The target is a JAB1/MPN/MOV34 metalloenzyme domain-containing protein from a Thermoproteota archaeon, and the sequence shown may be just one domain of it. The site centres on two of its strands and takes in nearby helices and loops. The binder is a minibinder of 73 residues.

Target sequence: MSLDEVLSIEIPKEQMESLLEESRKSSEEIEALLFGKFEGRRAVVTSVKMLKYSERSSSHFLINPFFLSKSLLEADEIGLELVGIFHSHPAPPRPSVLDLKFMELNPVVWVIADSTKMEVKAYFWLEAP

Starting binder sequence: MVVSVDEDGRVERDEAAFYELLDPESREELLRILREIRADPSLSPEERRRRLIRALRSYVSFPLEIPIRVVDQ

The two are predicted to dock like this:
């Protein structure tokens, strides 16, 4: 089993500020796809794609699988890969039970913001052998 | 459940929920291993943290908190 895990995530200041401002302004939870590259054990974000369809009518965070697939294909065409997912909710910046299930299936960095306190933390899923 | 391991090797938050995922024998073995790592004076705080994370990972998958670096450009 490889011991190489993601140990940090780098996010451009302007893009982080935009994500946090949208989290503050929105009455709904927001999600975004973080594209870039893994450089060794660092996730380096270069592009952010805000999701417009999530949580409009639902109480749960859910990424539309067709939209996700299309977004992944578009990113691959320009040499980018999904390195993280951003999610905001009016609760401590920690994964929910549902988030944990998605993290297991999508082993990228998860950046989670508390939209009330504007506190943000990042997580990487470590899978047992 | 969220696992955060500080510089002194303490596992923060949700520790009880973490151990609930293990059968009694695995829980006892993990606790013994964690105690040995915590008590080892030869380990630096960073080495202790890495060893604690590996020990936990040998028994269960979990989300590890990692730093965010906000960079110009």
């Amino acid at each position: 089993m490889s011991l190489d895990e993601v140990l940090s995530i780098e996010i451009p200041k302007e893009q982080m500020e935009s994500l946090l401002e949208e989290s503050r302004k929105s009455s709904e939870e927001i999600e975004a796809l973080l594209f870039g590259k893994f450089e060794g054990r660092r996730a380096v974000v270069t592009s952010v794609k805000m999701l417009k369809y999530s949580e409009r009518s639902s109480s749960h965070f859910l990424i539309n699988p067709f939209f996700l697939s299309k977004s992944l294909l578009e990113a691959d065409e320009i040499g980018l890969e999904l390195v993280g997912i951003f999610h905001s909710h009016p609760a401590p910046p920690r994964p929910s039970v549902l988030d944990l299930k998605f993290m297991e299936l999508n082993p990228v960095v998860w950046v989670i913001a508390d939209s009330t306190k504007m506190e943000v933390k990042a997580y990487f899923w470590l899978e047992a052998p | 459940m969220v696992v955060s391991v500080d510089e002194d090797g303490r596992v923060e938050r949700d520790e009880a929920a973490f151990y609930e995922l293990l059968d009694p024998e695995s829980r006892e073995e993990l606790l013994r291993i964690l105690r040995e790592i915590r008590a080892d004076p030869s380990l630096s705080p960073e080495e202790r943290r890495r060893r604690l994370i590996r020990a936990l990972r040998s028994y269960v998958s979990f989300p590890l908190e990692i730093p965010i670096r906000v960079v110009d450009q």

In the starting design, binder residues 62 to 71 run along the site. Their backbone hydrogen-bonds first to the target strand bearing Ala122, Phe124 and Leu126, then to the stretch bearing Ile9, Ile11 and Lys13.

All structures and outcomes here are computed, and none has been confirmed by experiment. Each step makes one or more substitutions in the template, the best design so far, and is compared with it.

## Step 1: Ala16 and Pro63

Binder Ala16 to Pro and Pro63 to Ala are together predicted to improve binding. Position 16, in the first helix, has no lasting contact with the target as either residue. Pro63, in a strand, lies against target Pro95, Leu100, Met103, Tyr123 and Trp125, while the smaller Ala keeps only Met103 and Trp125.

Reduced packing does not explain a gain. Alanine may suit a strand better than proline, whose ring restricts the backbone, but the effects of the two substitutions cannot be separated. Both enter the template.

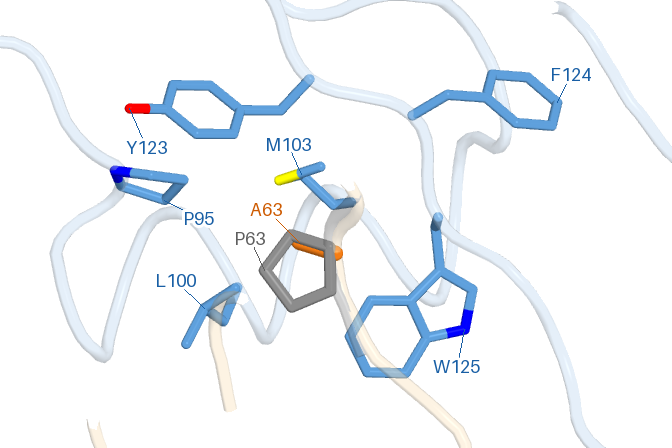
Binder Pro63 to Ala near target Met103, Tyr123 and Trp125, with the old side chain in gray, the new one in orange and target residues in blue. Only one of the repeated predictions is pictured each time, with dashes for its possible hydrogen bonds; the discussion ignores those that don't recur across predictions.

## Step 2: Asp72

Changing binder Asp72 to Arg leaves the score essentially level. In this loop position, Asp only grazes target Lys13, and Arg places a like charge near it. The lack of a clear penalty suggests that these flexible side chains can avoid each other. The template keeps Asp72.

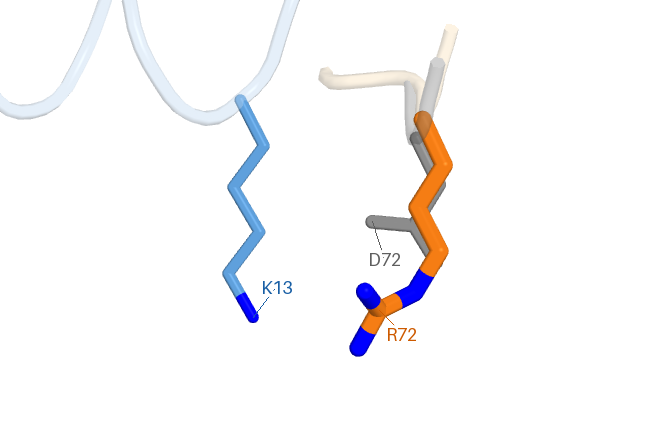
Binder Asp72 to Arg beside target Lys13.

## Step 3: Asp14, Ser61 and Val71

With Asp14 to Leu, Ser61 to Ile and Val71 to Leu, the binder is far inferior by the score. It has no reliable placement on the target, so only the old contacts can guide us.

In the template, Asp14 forms a salt bridge with target Arg94. Ser61 rests on target Trp125 and Glu127 and hydrogen-bonds to the backbone of Ala128. Val71 sits against target Glu10 and pairs through its backbone with Ile11 and Lys13. Leucine cannot make the salt bridge, isoleucine may crowd position 61, and leucine favors strands less than valine does. Any of these could contribute, and none of the substitutions is kept.

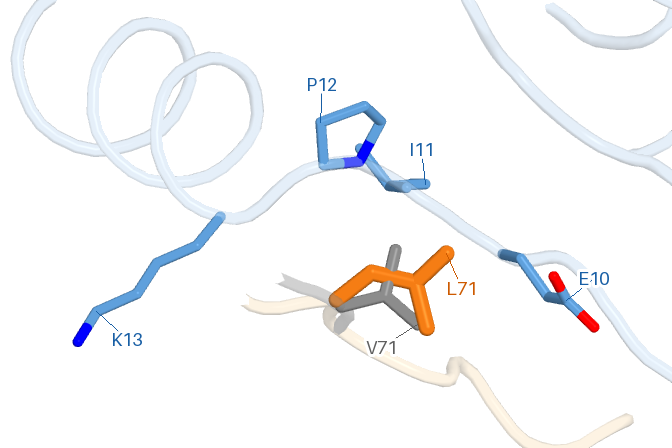
Binder Val71 to Leu with target Glu10, Ile11, Pro12 and Lys13.

## Step 4: Phe62 and Ile66

Phe62 to Trp, combined with Ile66 to Thr, is predicted to impair binding severely, and the complex becomes uncertain. Binder Phe62 packs against target Leu126 and shares backbone hydrogen bonding with it. Binder Ile66, in the loop between the two contacting strands, nestles among target Leu7, Ser8, Val109, Ala122 and Phe124.

Threonine would bring a hydroxyl and less bulk into that largely hydrophobic patch. This is a plausible cause, although the larger tryptophan may also fit poorly. The template is unchanged.

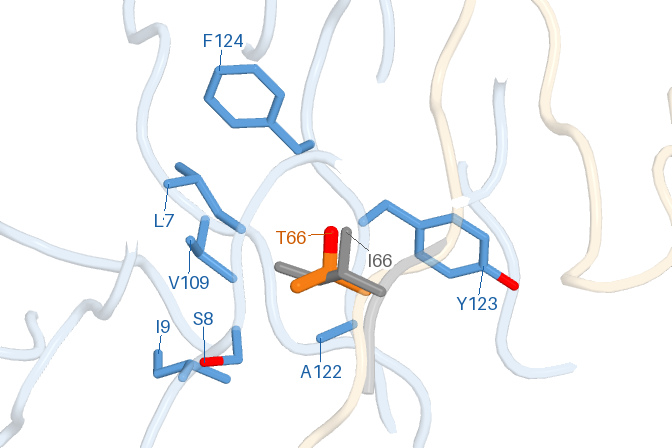
Binder Ile66 to Thr among target Leu7, Ser8, Val109, Ala122 and Phe124.

## Step 5: Phe62 and Pro67

The pair Phe62 to Gln and Pro67 to Arg is inferior by the score. Gln62 retains the backbone pairing with target Leu126 but loses the side-chain packing. Arg67 keeps proline's contacts with target Ser8 and Ile9 and adds a backbone hydrogen bond to Leu7, helped perhaps by the amide hydrogen that proline lacks.

Elsewhere, binder Val2 moves from target Pro95 and Tyr123 to Trp125, binder Glu12 gains a salt bridge with target Arg94, and binder Arg57 stops packing against target Glu127. Lost hydrophobic packing or lost proline rigidity may outweigh the new polar bonds. Neither substitution is retained.

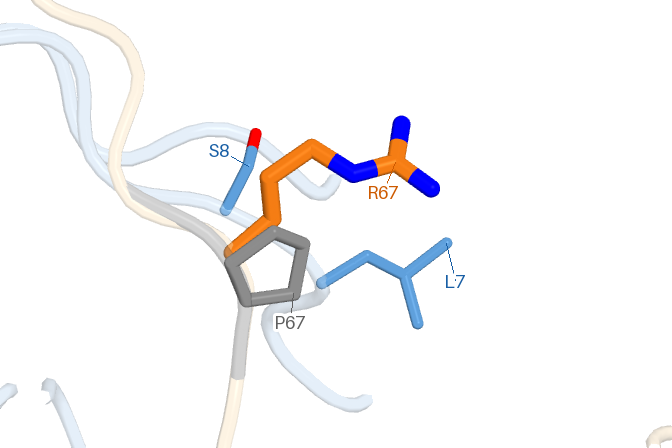
Binder Pro67 to Arg next to target Leu7 and Ser8.

## Step 6: Gln73

Binder Gln73 to Met makes no appreciable difference to predicted binding. Both side chains lean on target Pro12 from the very end of the binder, where added hydrophobicity seems to offer little. Gln73 stays.

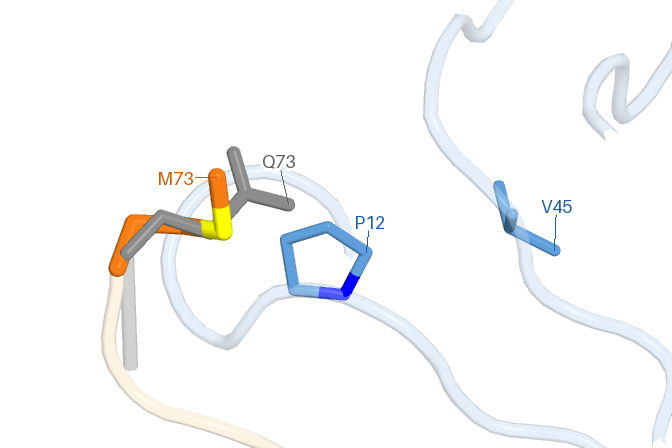
Binder Gln73 to Met with target Pro12 and Val45.

## Step 7: Ala63, Leu64 and Gln73

Ala63 to Lys, Leu64 to Glu and Gln73 to Val give a design that is much inferior by the score, with no dependable binding mode. In the template, Ala63 faces target Met103 and Trp125, while Leu64 packs against target Leu126 and pairs with the backbone of Phe124.

Placing charges on these nonpolar surfaces probably costs favorable interactions with water and offers little in return. The terminal position tolerated methionine, making valine there a weaker suspect, but nothing is isolated. All three are discarded.

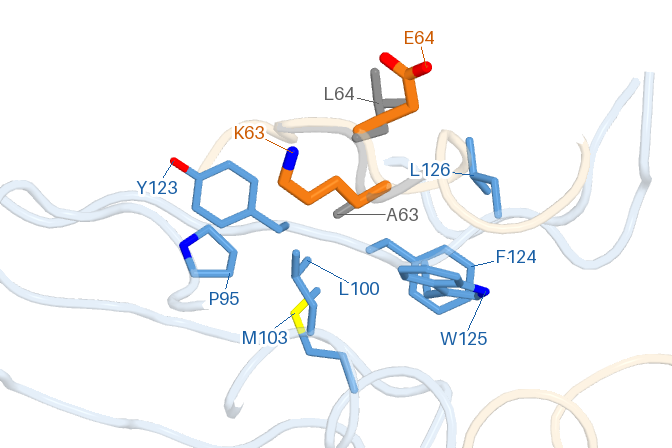
Binder Ala63 to Lys and Leu64 to Glu near target Met103, Phe124, Trp125 and Leu126.

## Step 8: Phe18, Ser58 and Ile68

Making Phe18 to Leu, Ser58 to Glu and Ile68 to His yields a binder that is superior by the score. Position 18, in the first helix, has no persistent target contact, and position 58, in the third, only brushes target Pro129 before and after. Ile68 touches target Ile9, Val120, Lys121 and Ala122, whereas His68 keeps only Val120.

Meanwhile, binder Val2 gains contact with target Arg94, binder Ile66 reaches target Tyr123, and binder Arg57 hydrogen-bonds to the backbone of target Leu3. The gain may reflect a small resettling of the whole binder and cannot be credited to one substitution. All three join the template.

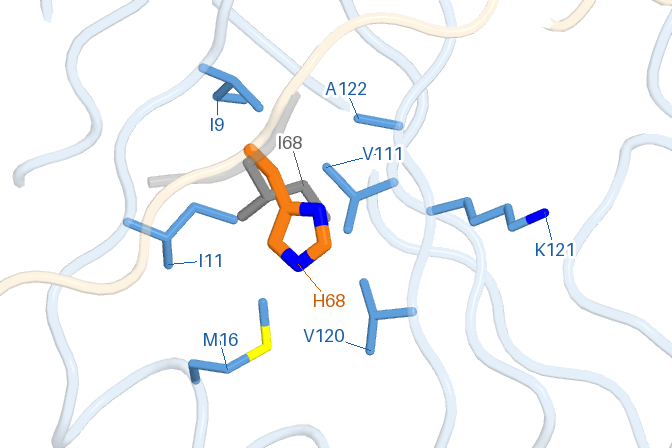
Binder Ile68 to His with target Ile9, Val120, Lys121 and Ala122.

## Step 9: Arg69

On its own, Arg69 to Glu is predicted to impair binding greatly, leaving the binder without a trustworthy position. In the template, this strand residue pairs with the backbone of target Ile9 and Ile11, and its side chain forms a salt bridge with target Glu10. Glutamate would replace that attraction with repulsion, which could unsettle the strand pairing too. Arg69 is retained.

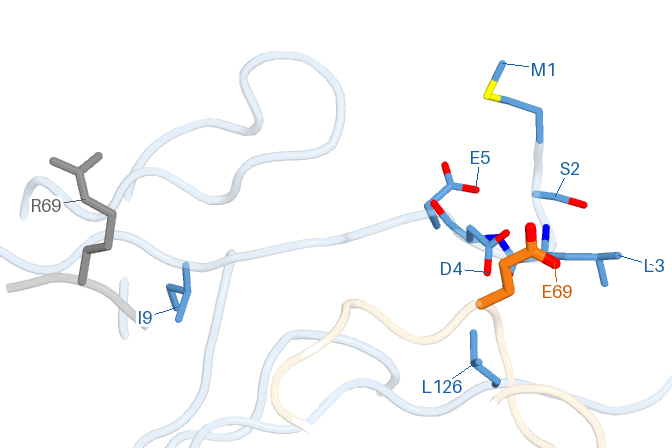
Binder Arg69 to Glu, overlaid on the template's pose, with target residues including Asp4, Glu5, Ile9 and Leu126.

## Step 10: Leu21 and Arg69

Leu21 to Arg together with Arg69 to Glu is far inferior by the score, and the placement is again unreliable. Binder Leu21, in the first helix, makes no regular contact with the target. Reversing the charge beside target Glu10 is enough by itself for such a drop, so we learn only that Arg21 does not rescue it. The template stands.

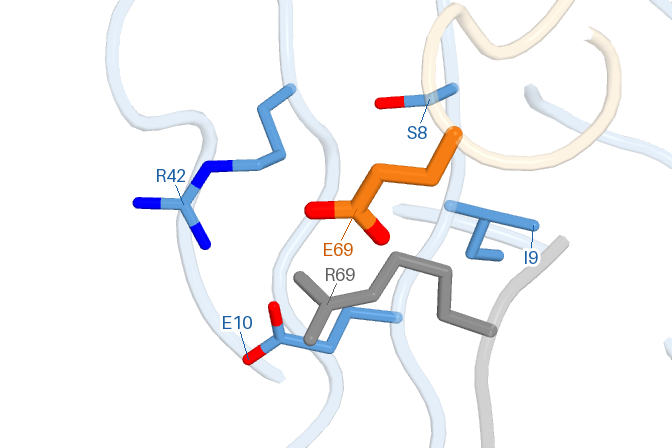
Binder Arg69 to Glu, overlaid on the template's pose, with target Ser8, Ile9, Glu10 and Arg42.

## Step 11: Val71

Binder Val71 to Glu is predicted to impair binding sharply, with no well-defined complex. Valine packs against target Glu10 while its backbone pairs with Ile11 and Lys13. Glutamate would put another negative charge by Glu10 and remove a branched side chain that favors strands. The leucine in step 3 also gives up that branching near the backbone, though other substitutions accompany it. Val71 remains.

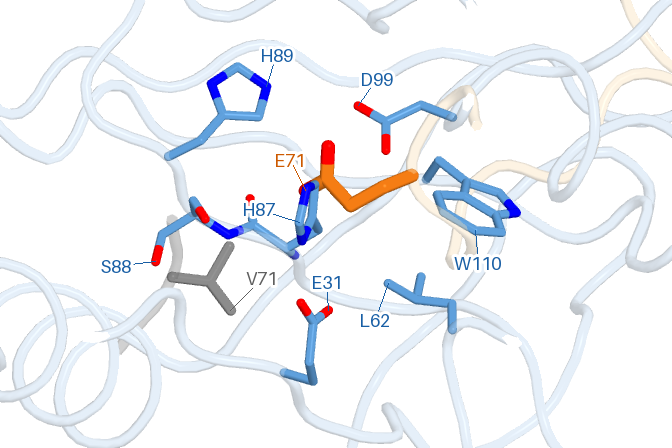
Binder Val71 to Glu, overlaid on the template's pose, with target residues including Glu31, His87, His89 and Asp99.

## Step 12: Arg38 and Arg69

Combining Arg38 to Leu with Arg69 to Glu produces a design that is greatly inferior by the score and cannot be placed with confidence. Binder Arg38, in the second helix, has no stable target contact. Losing the salt bridge from binder Arg69 to target Glu10 could account for the whole result, leaving the effect of Leu38 unknown. Neither is carried forward.

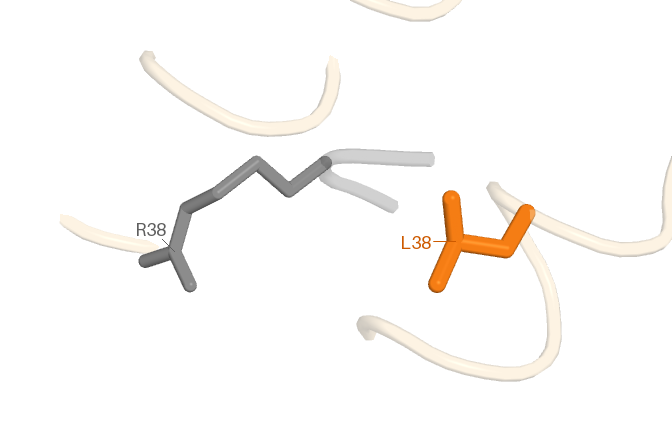
Binder Arg38 to Leu, overlaid on the template's pose, with no target residue close enough to draw.

## Step 13: Arg13

Binder Arg13 to Phe is predicted to improve binding. Neither residue makes a lasting target contact from this loop, and the only contact change is the loss of the hydrogen bond from binder Arg57 to target Leu3. The contacts therefore do not explain the gain.

In the starting design, Arg13 lies near target Arg94, so removing a positive charge may help at a distance, but this is conjecture. Phe13 enters the template.

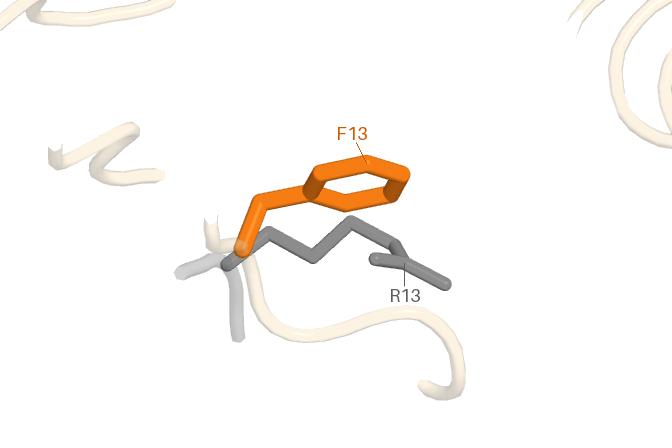
Binder Arg13 to Phe, with no target residue near enough to show.

## Step 14: Arg69

With Arg69 to His, the binder is far inferior by the score and its placement is uncertain. The template's arginine bridges to target Glu10, despite the nearby like charge of target Arg42. Histidine is shorter and mostly uncharged at neutral pH.

Since both His and Glu fare badly here, repulsion alone is an incomplete explanation. The position more likely needs the reach and positive charge of arginine, which the template keeps.

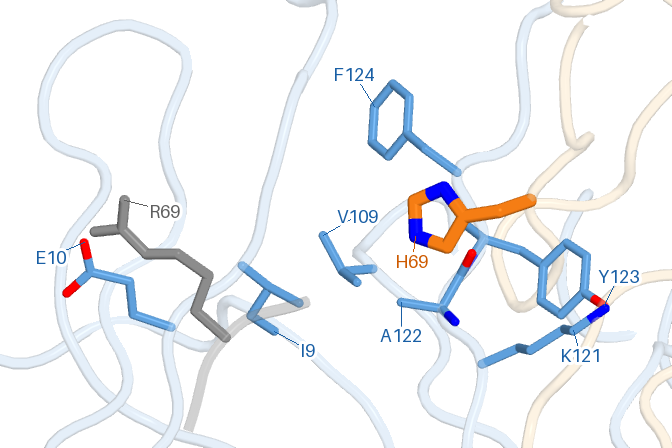
Binder Arg69 to His, overlaid on the template's pose, with target residues including Ile9, Glu10, Val109 and Phe124.

## Step 15: Tyr59

The substitution Tyr59 to Met is predicted to impair binding heavily. Both residues, in the binder's third helix, only skim target Ala128, so the contacts do not account for the loss. The aromatic ring may support the binder's own structure just before the contacting strand. Tyr59 is kept.

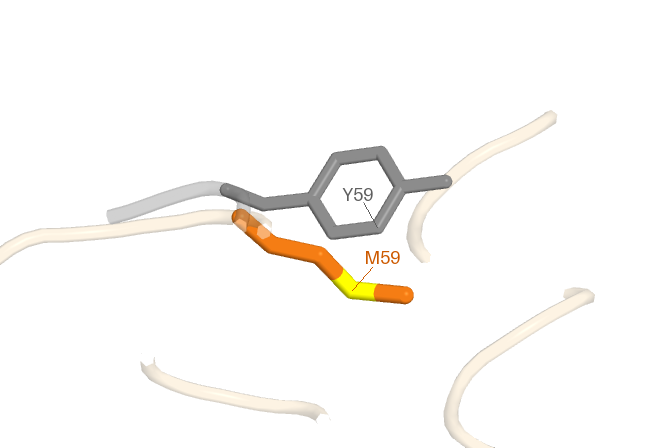
Binder Tyr59 to Met, with no target residue close enough to draw.

## Step 16: Glu65

Binder Glu65 to Tyr is much inferior by the score, and no convincing pose emerges. In the template, this strand residue lies across target Lys121 and Tyr123. Its negative charge may complement the lysine, although no salt bridge is seen, and a bulky ring may not fit in its place. Glu65 stays.

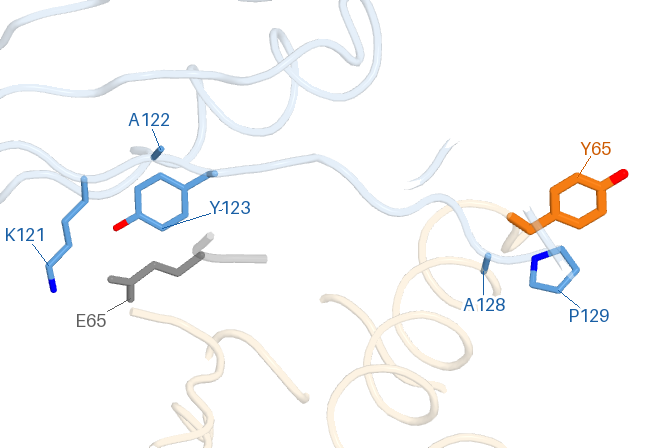
Binder Glu65 to Tyr, overlaid on the template's pose, with target residues including Lys121, Ala122 and Tyr123.

## The resulting design

The best design is the template from step 13. It carries Arg13 to Phe, Ala16 to Pro, Phe18 to Leu, Ser58 to Glu, Pro63 to Ala and Ile68 to His. It is far superior to the start by the score, and its interface is predicted with confidence.

Final binder sequence: MVVSVDEDGRVEFDEPALYELLDPESREELLRILREIRADPSLSPEERRRRLIRALREYVSFALEIPHRVVDQ

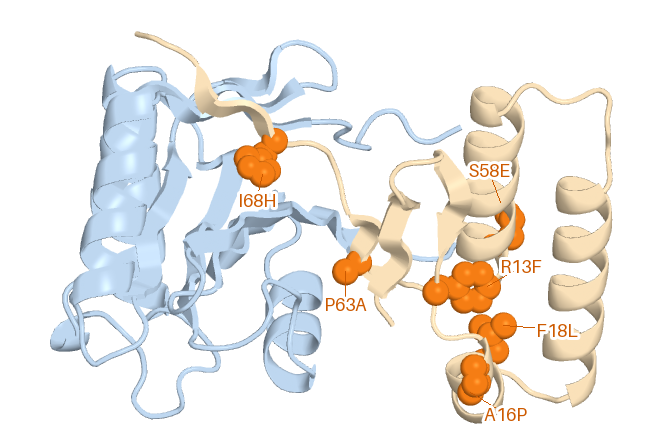
The final complex, with the target in pale blue, the binder in pale orange and side chains that differ from the start as orange spheres.

## What this target wants

The predictions favor a binder whose residues 62 to 71 pair through the backbone with both target strands. The clearest side-chain preferences come from single substitutions: Arg69 reaching target Glu10, Val71 packing beside it, and Glu65 lying across target Lys121 and Tyr123. Tyr59 is also favored, despite its slight contact.

Combined substitutions suggest, less firmly, keeping hydrophobic Phe62 and Leu64 against target Leu126, Ile66 in the patch around target Val109 and Phe124, and small, nonpolar Ala63 by target Met103 and Trp125. His68 is accommodated, Phe13 helps for unclear reasons, and positions 72 and 73 tolerate the single substitutions tried.

The predictions argue against acidic residues near target Glu10, histidine at binder position 69, tyrosine at 65 and methionine at 59, and probably against charged or polar side chains at the hydrophobic contacts.